A tryptophan on one of the target's helices is the most distinctive residue of this site, where it sits among other hydrophobic side chains and several charged ones. The target is a DUF7417 domain-containing protein, possibly just one domain of it, and the binder is a 113-residue nanobody. Nothing here is measured in the laboratory: structures and outcomes alike come from computation.

Target sequence: MTDSIEADEAPPKRHMTTLEACLICEGEKEADEATVLEAWAYLIRTGVVWSLQGFYGRTAADLIEGGTISRDGKVLV

Starting nanobody: DVQLQASGGGSVQAGGSLRLSCVASQNISDFDSVGWYRQVPGSQRERVALIIQNVRIYAGSVEGRFTISRDNAKNSIYLQMNNLKPEDSAVYYCRARGEPEYWGQGTQVTVSS

Here is the predicted structure of the unmutated complex.
Amino acid sequence: MTDSIEADEAPPKRHMTTLEACLICEGEKEADEATVLEAWAYLIRTGVVWSLQGFYGRTAADLIEGGTISRDGKVLV
Amino acid sequence: DVQLQASGGGSVQAGGSLRLSCVASQNISDFDSVGWYRQVPGSQRERVALIIQNVRIYAGSVEGRFTISRDNAKNSIYLQMNNLKPEDSAVYYCRARGEPEYWGQGTQVTVSS
Repeated sequence: MTDSIEADEAPPKRHMTTLEACLICEGEKEADEATVLEAWAYLIRTGVVWSLQGFYGRTAADLIEGGTISRDGKVLV
Repeated sequence: DVQLQASGGGSVQAGGSLRLSCVASQNISDFDSVGWYRQVPGSQRERVALIIQNVRIYAGSVEGRFTISRDNAKNSIYLQMNNLKPEDSAVYYCRARGEPEYWGQGTQVTVSS
């Protein structure tokens, strides 16, 4: 039984909820460096990062200005 | 009010090493991020290394050669600089960012060929 070729074109999105991303970004949930960056990227990509406490906006700005994460939420490093 | 005191700069030949230290007068564990920046006269200050939580972020030009760390018990931030190159010569500033942000006074690093 040969699988469909079409179904695997796009990689799945990170399986992260907004709550999980916030817990990782706040340090409440332990995660490796790559996962922490993806949590920040998720909050930037969804736009939620700008609606949360000031810590989120300040940190997101540092990550974007430093070229670590793009404005559309892609990890660049 | 938080004061940051940077030290450890100096003159070294290319290929050498230096370790920068930055001591804060209060707890650094509560800041959003801590980091090191550098500036040569006439240029914009650039980010060298940053710690956000457990994530260490480096400028591409220093990755693999520099290591940022912190010791919350000593309220200190460090930058271990290995395999130094003449283009690393600059005044290095530590930064603790929160509300408000604080900057160290700078420490000069000079790398000769």

Residues are numbered sequentially along each chain, not by an antibody scheme. The starting design binds largely through CDR2, whose Gln53 hydrogen-bonds to the target's Trp40. Each candidate is built on the best design so far and compared with it.

R56A is likely to be detrimental to binding. The binder's Arg56, in CDR2, forms a salt bridge with the target's Glu33. Alanine cannot supply that charge, and the candidate has no reliable docked position.

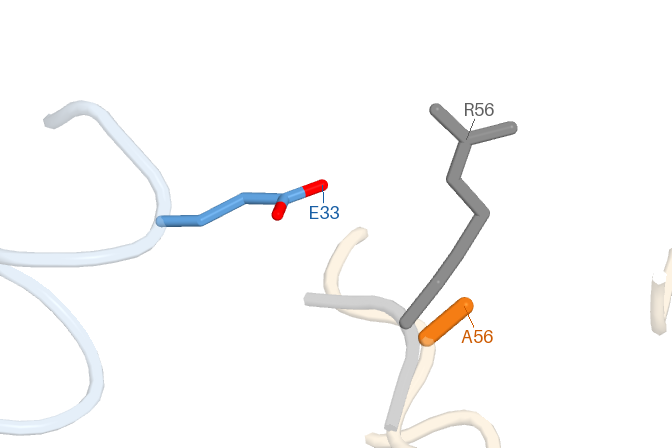
R56A beside target Glu33, with the old side chain in gray, the new one in orange and target residues in blue. Each close-up shows one of several predicted models, with close polar atoms joined by dashes; a bond that most other predictions lack is treated as absent in the text.

Our calculations indicate that R56L disfavors complex formation. Leucine restores some bulk but no charge, and placement is again uncertain. The starting design therefore seems to rely on the salt bridge, and Arg56 stays.

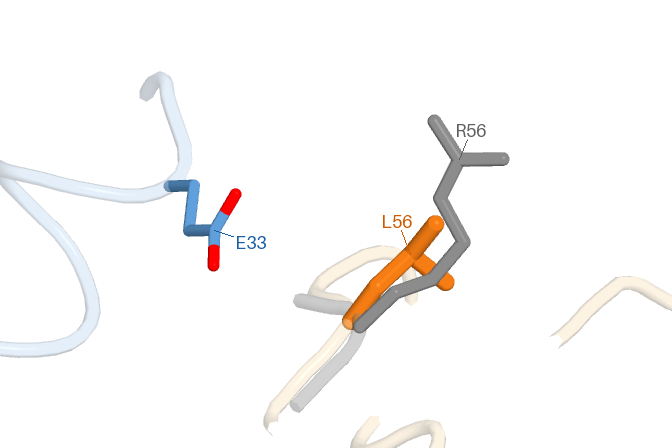
R56L beside target Glu33.

In this model, V55A appears to leave the binder better at binding. In CDR2, valine packs against the target's Glu33, Val36 and Leu37, whereas alanine keeps only Val36. The binder's Ile52 now meets Trp40, and Gln53 trades Cys25 for the target's Glu26 and Phe55, while hydrogen bonds from Gln53 and Asn54 to the target backbone disappear. The smaller side chain may let the loop settle against the aromatic residues. V55A is carried forward.

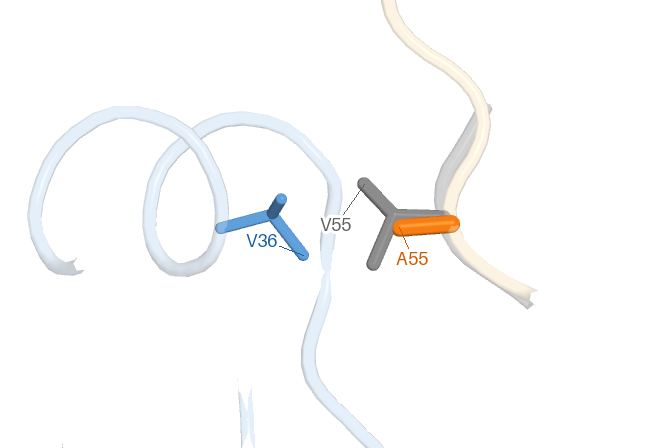
V55A and target Val36, with the old binder laid onto the new pose.

The Q53K candidate is predicted to associate with the target more readily. Lysine packs against the target's Glu26 and Phe55 as glutamine does, and the backbone of the binder's Tyr58 gains a hydrogen bond to Glu33. A positive charge plausibly suits the acidic Glu26, although no salt bridge appears. Q53K is retained.

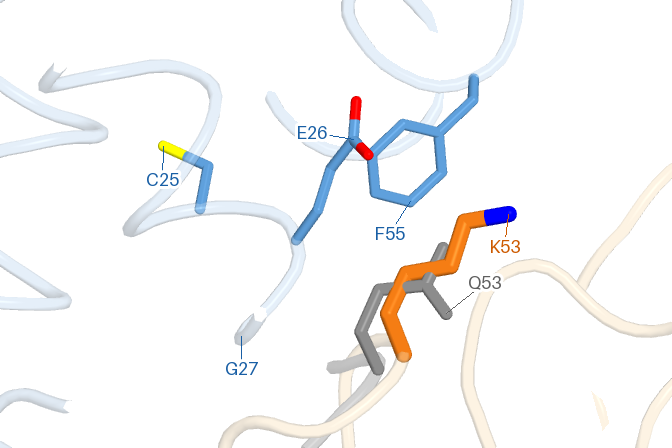
Q53K with target Cys25, Glu26, Gly27 and Phe55.

Per the model, I52L probably impairs recognition of the target. The binder's Ile52 rests against the target's Trp40, Phe55 and Thr59. Leucine keeps Trp40 and reaches Leu63 but gives up the others, and the Tyr58 hydrogen bond is lost. As the two side chains are isomers, shape is the likely cause.

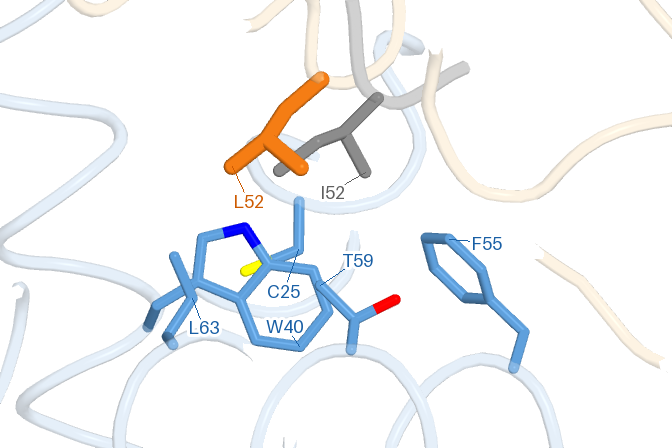
I52L with target Cys25, Trp40, Phe55, Thr59 and Leu63.

Predicted affinity after I52D/R97G/G98H stands far below that of the best design so far, and no dependable pose emerges. Aspartate brings a charge to a largely hydrophobic patch. In CDR3, glycine removes Arg97's side-chain contacts with the target's Arg58 and Asp62, and histidine adds bulk where Gly98 only grazes Arg58. Any of these could contribute.

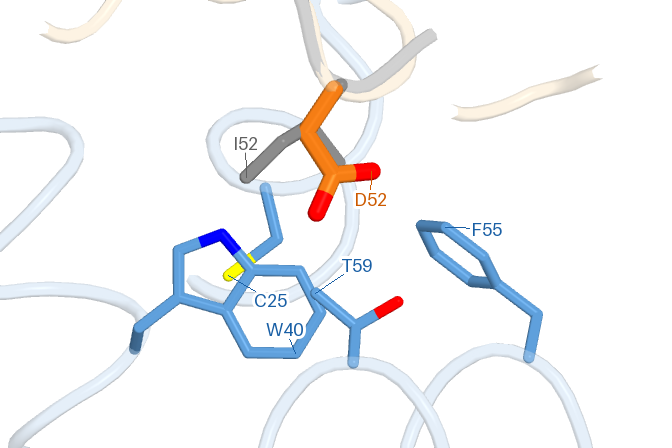
I52D with target Cys25, Trp40, Phe55 and Thr59, the variant laid onto the earlier design's pose.

I52V is likely to weaken binding. Valine retains the target's Trp40 and Phe55 but loses Thr59, suggesting that isoleucine's extra carbon helps fill the space. Ile52 stays.

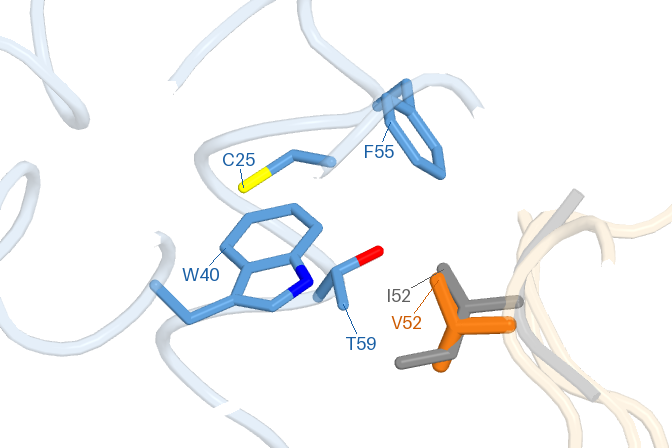
I52V with target Cys25, Trp40, Phe55 and Thr59.

Our calculations indicate that R56A/R97L/P100G favors complex formation. By now the binder's Arg56 only brushes Glu33, as does alanine, which may explain why an edit that was costly earlier is accommodated. Leu97 still packs against the target's Asp62 but gives up arginine's salt bridge to it and all contact with the target's Arg58, including a backbone hydrogen bond and a close approach of like charges. Position 100, in CDR3, makes no lasting contact either way. Relief of repulsion is a plausible benefit, but no edit can be credited alone. All three are carried forward.

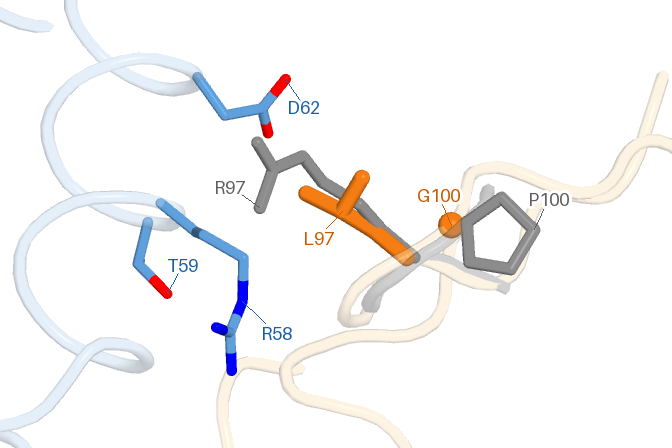
R97L/P100G with target Arg58, Thr59 and Asp62.

In this model, D32E appears to leave the binder much worse at binding. At this CDR1 position, aspartate and glutamate both pack against the target's Phe55 and form a salt bridge with its Arg58. The contacts do not explain the loss, though the longer chain may fit less comfortably.

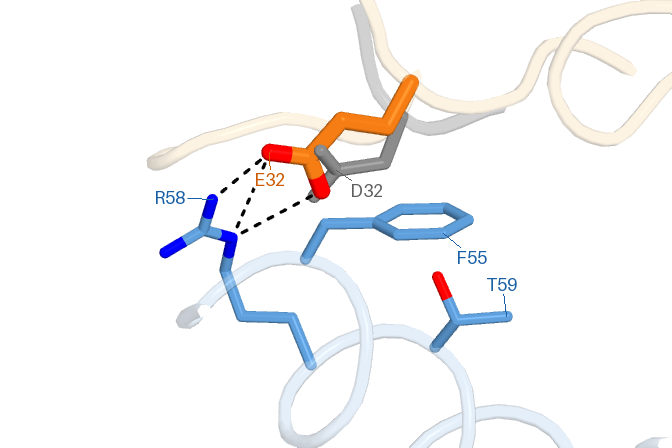
D32E with target Phe55, Arg58 and Thr59.

With I52V in the updated design, the binder is predicted to associate far less readily. Ile52 now spans the target's Trp40, Phe55, Thr59 and Leu63. Valine falls short of Leu63, and the binder's Ile57 loses its packing against Glu33. Valine again seems too small for the patch.

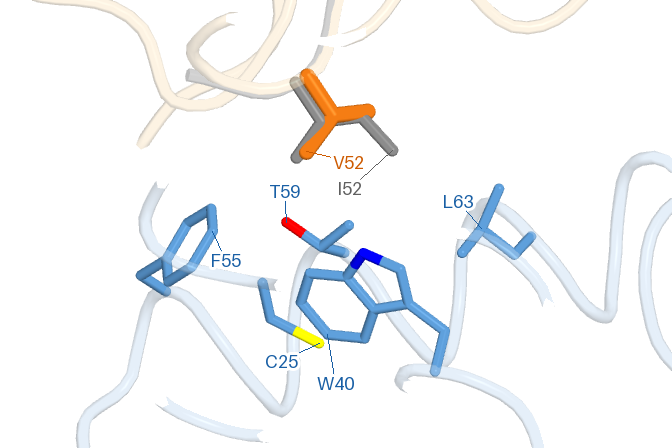
I52V with target Cys25, Trp40, Phe55, Thr59 and Leu63.

Per the model, I52M/K53I/E99D probably impairs recognition severely. Met52 keeps only the target's Leu63, Ile53 preserves lysine's packing without its charge, and Asp99 in CDR3 gains a salt bridge to the target's Arg58. The binder's Asn54 and Ala55 pick up contacts, while Ile57, Tyr58 and the like-charged framework residue Glu63 lose theirs with Glu33. Lost aromatic packing at position 52 would fit the earlier results, but the edits are not separated.

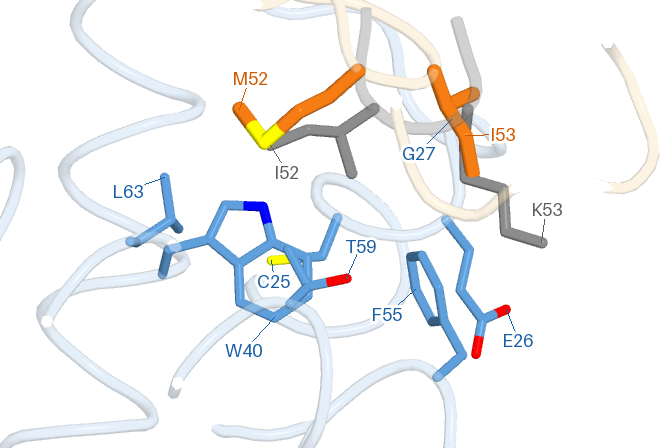
I52M/K53I with target Cys25, Glu26, Gly27, Trp40, Phe55, Thr59 and Leu63.

Predicted affinity after I28V stands about level with that of the best design so far. Neither side chain at this CDR1 position touches the target consistently, so there is presumably little to gain or lose. The edit is not adopted.

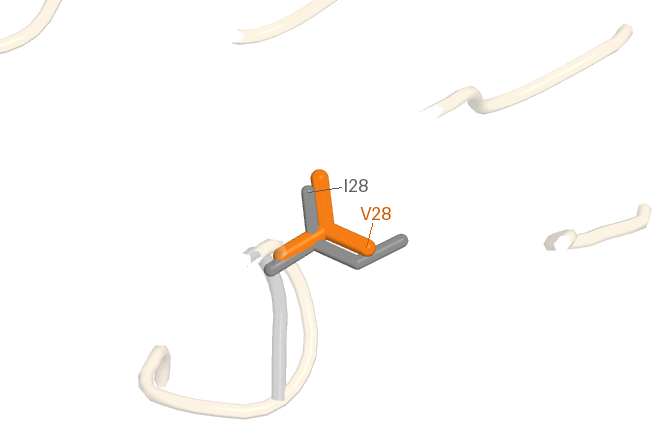
I28V, with no target residue close enough to draw.

I57M is likely to be detrimental to binding. In CDR2, both isoleucine and methionine pack against the target's Glu33 and Leu37, so the contacts offer no explanation. A flexible, unbranched chain may hold the same surface less firmly.

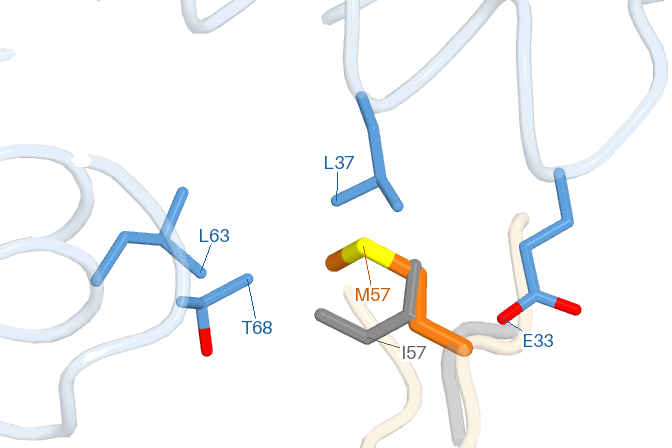
I57M with target Glu33, Leu37, Leu63 and Thr68.

Our calculations indicate that I52T strongly disfavors complex formation. Threonine makes only glancing contact with the target's Trp40 and Thr59 and none with Phe55 or Leu63, and the binder's Ile57 loses Glu33. It branches as isoleucine does but is shorter and polar, probably a poor match for this greasy surface.

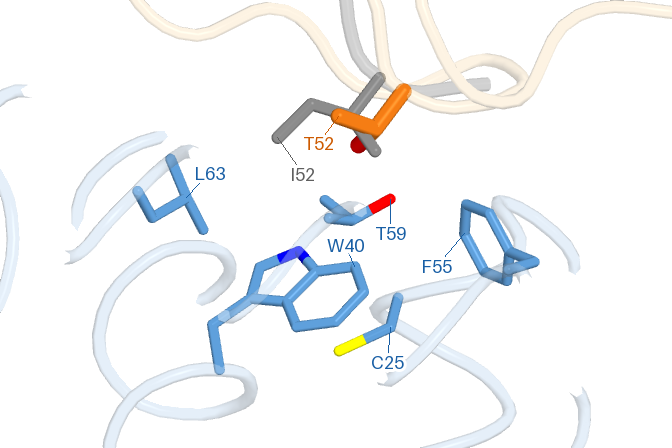
I52T with target Cys25, Trp40, Phe55, Thr59 and Leu63.

In this model, I57L/Y58I/R95I appears to leave the binder much worse at binding, with no trustworthy pose. The edits reshape the side chain lying against the target's Glu33 and Leu37, replace the tyrosine whose backbone bonds to Glu33, and remove the salt bridge from Arg95 in CDR3 to the target's Asp62. Their separate effects are unknown.

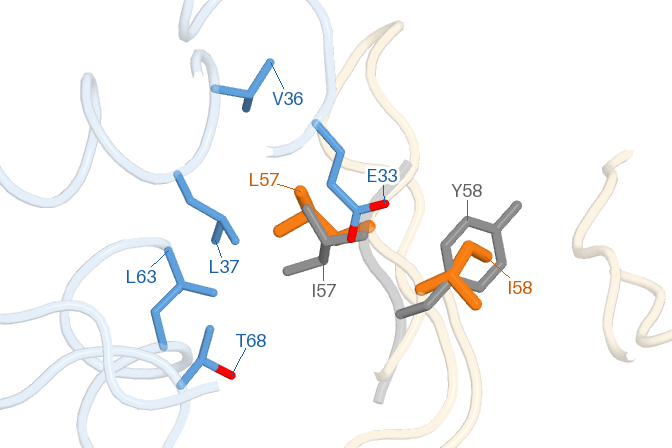
I57L/Y58I with target Glu33, Val36, Leu37, Leu63 and Thr68.

The A56K candidate is predicted to associate about as readily as the best design so far. Lysine, like alanine, scarcely reaches the target's Glu33, so restoring a positive charge does not restore the original salt bridge. Ala56 stays.

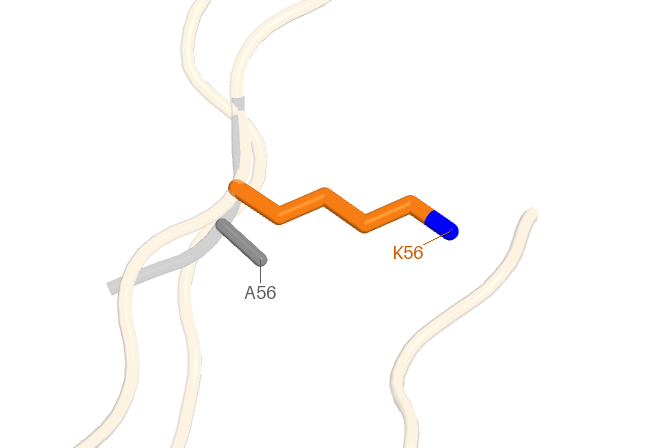
A56K, with no target residue near enough to show.

The best design overall carries Q53K/V55A/R56A/R97L/P100G. It is predicted to bind far better than the starting design, with moderate confidence in the modelled interface.

Final nanobody: DVQLQASGGGSVQAGGSLRLSCVASQNISDFDSVGWYRQVPGSQRERVALIIKNAAIYAGSVEGRFTISRDNAKNSIYLQMNNLKPEDSAVYYCRALGEGEYWGQGTQVTVSS

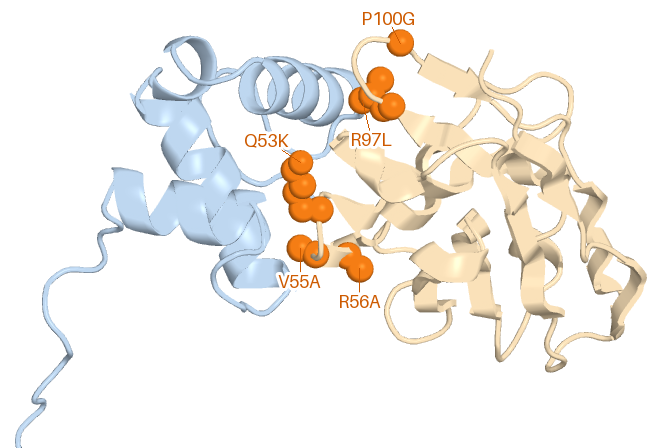
The final complex, with the target in pale blue, the binder in pale orange and side chains that differ from the start as orange spheres.

For this target, the predictions favor a closely fitted hydrophobic side chain against Trp40, Phe55, Thr59 and Leu63. Isoleucine at binder position 52 does this best among those tried, and shorter, polar or differently branched replacements are best avoided. Around it, they favor lysine at 53 beside Glu26, a small residue at 55 against Val36, and isoleucine over methionine at 57 against Glu33 and Leu37, with the binder's Tyr58 backbone free to bond to Glu33.

Among the charged contacts, the predictions favor aspartate over glutamate at binder position 32, paired with the target's Arg58, which also bonds to the backbone of the binder's Gly98. The best design meets the target's Asp62 with Arg95 and an uncharged Leu97, though neither is tested alone. A positive charge at binder position 56 appears useful only while it can reach Glu33, and position 28 tolerates valine. Even conservative swaps at 32, 52 and 57 are predicted to weaken binding, so matching a residue's chemical class without its shape is not enough.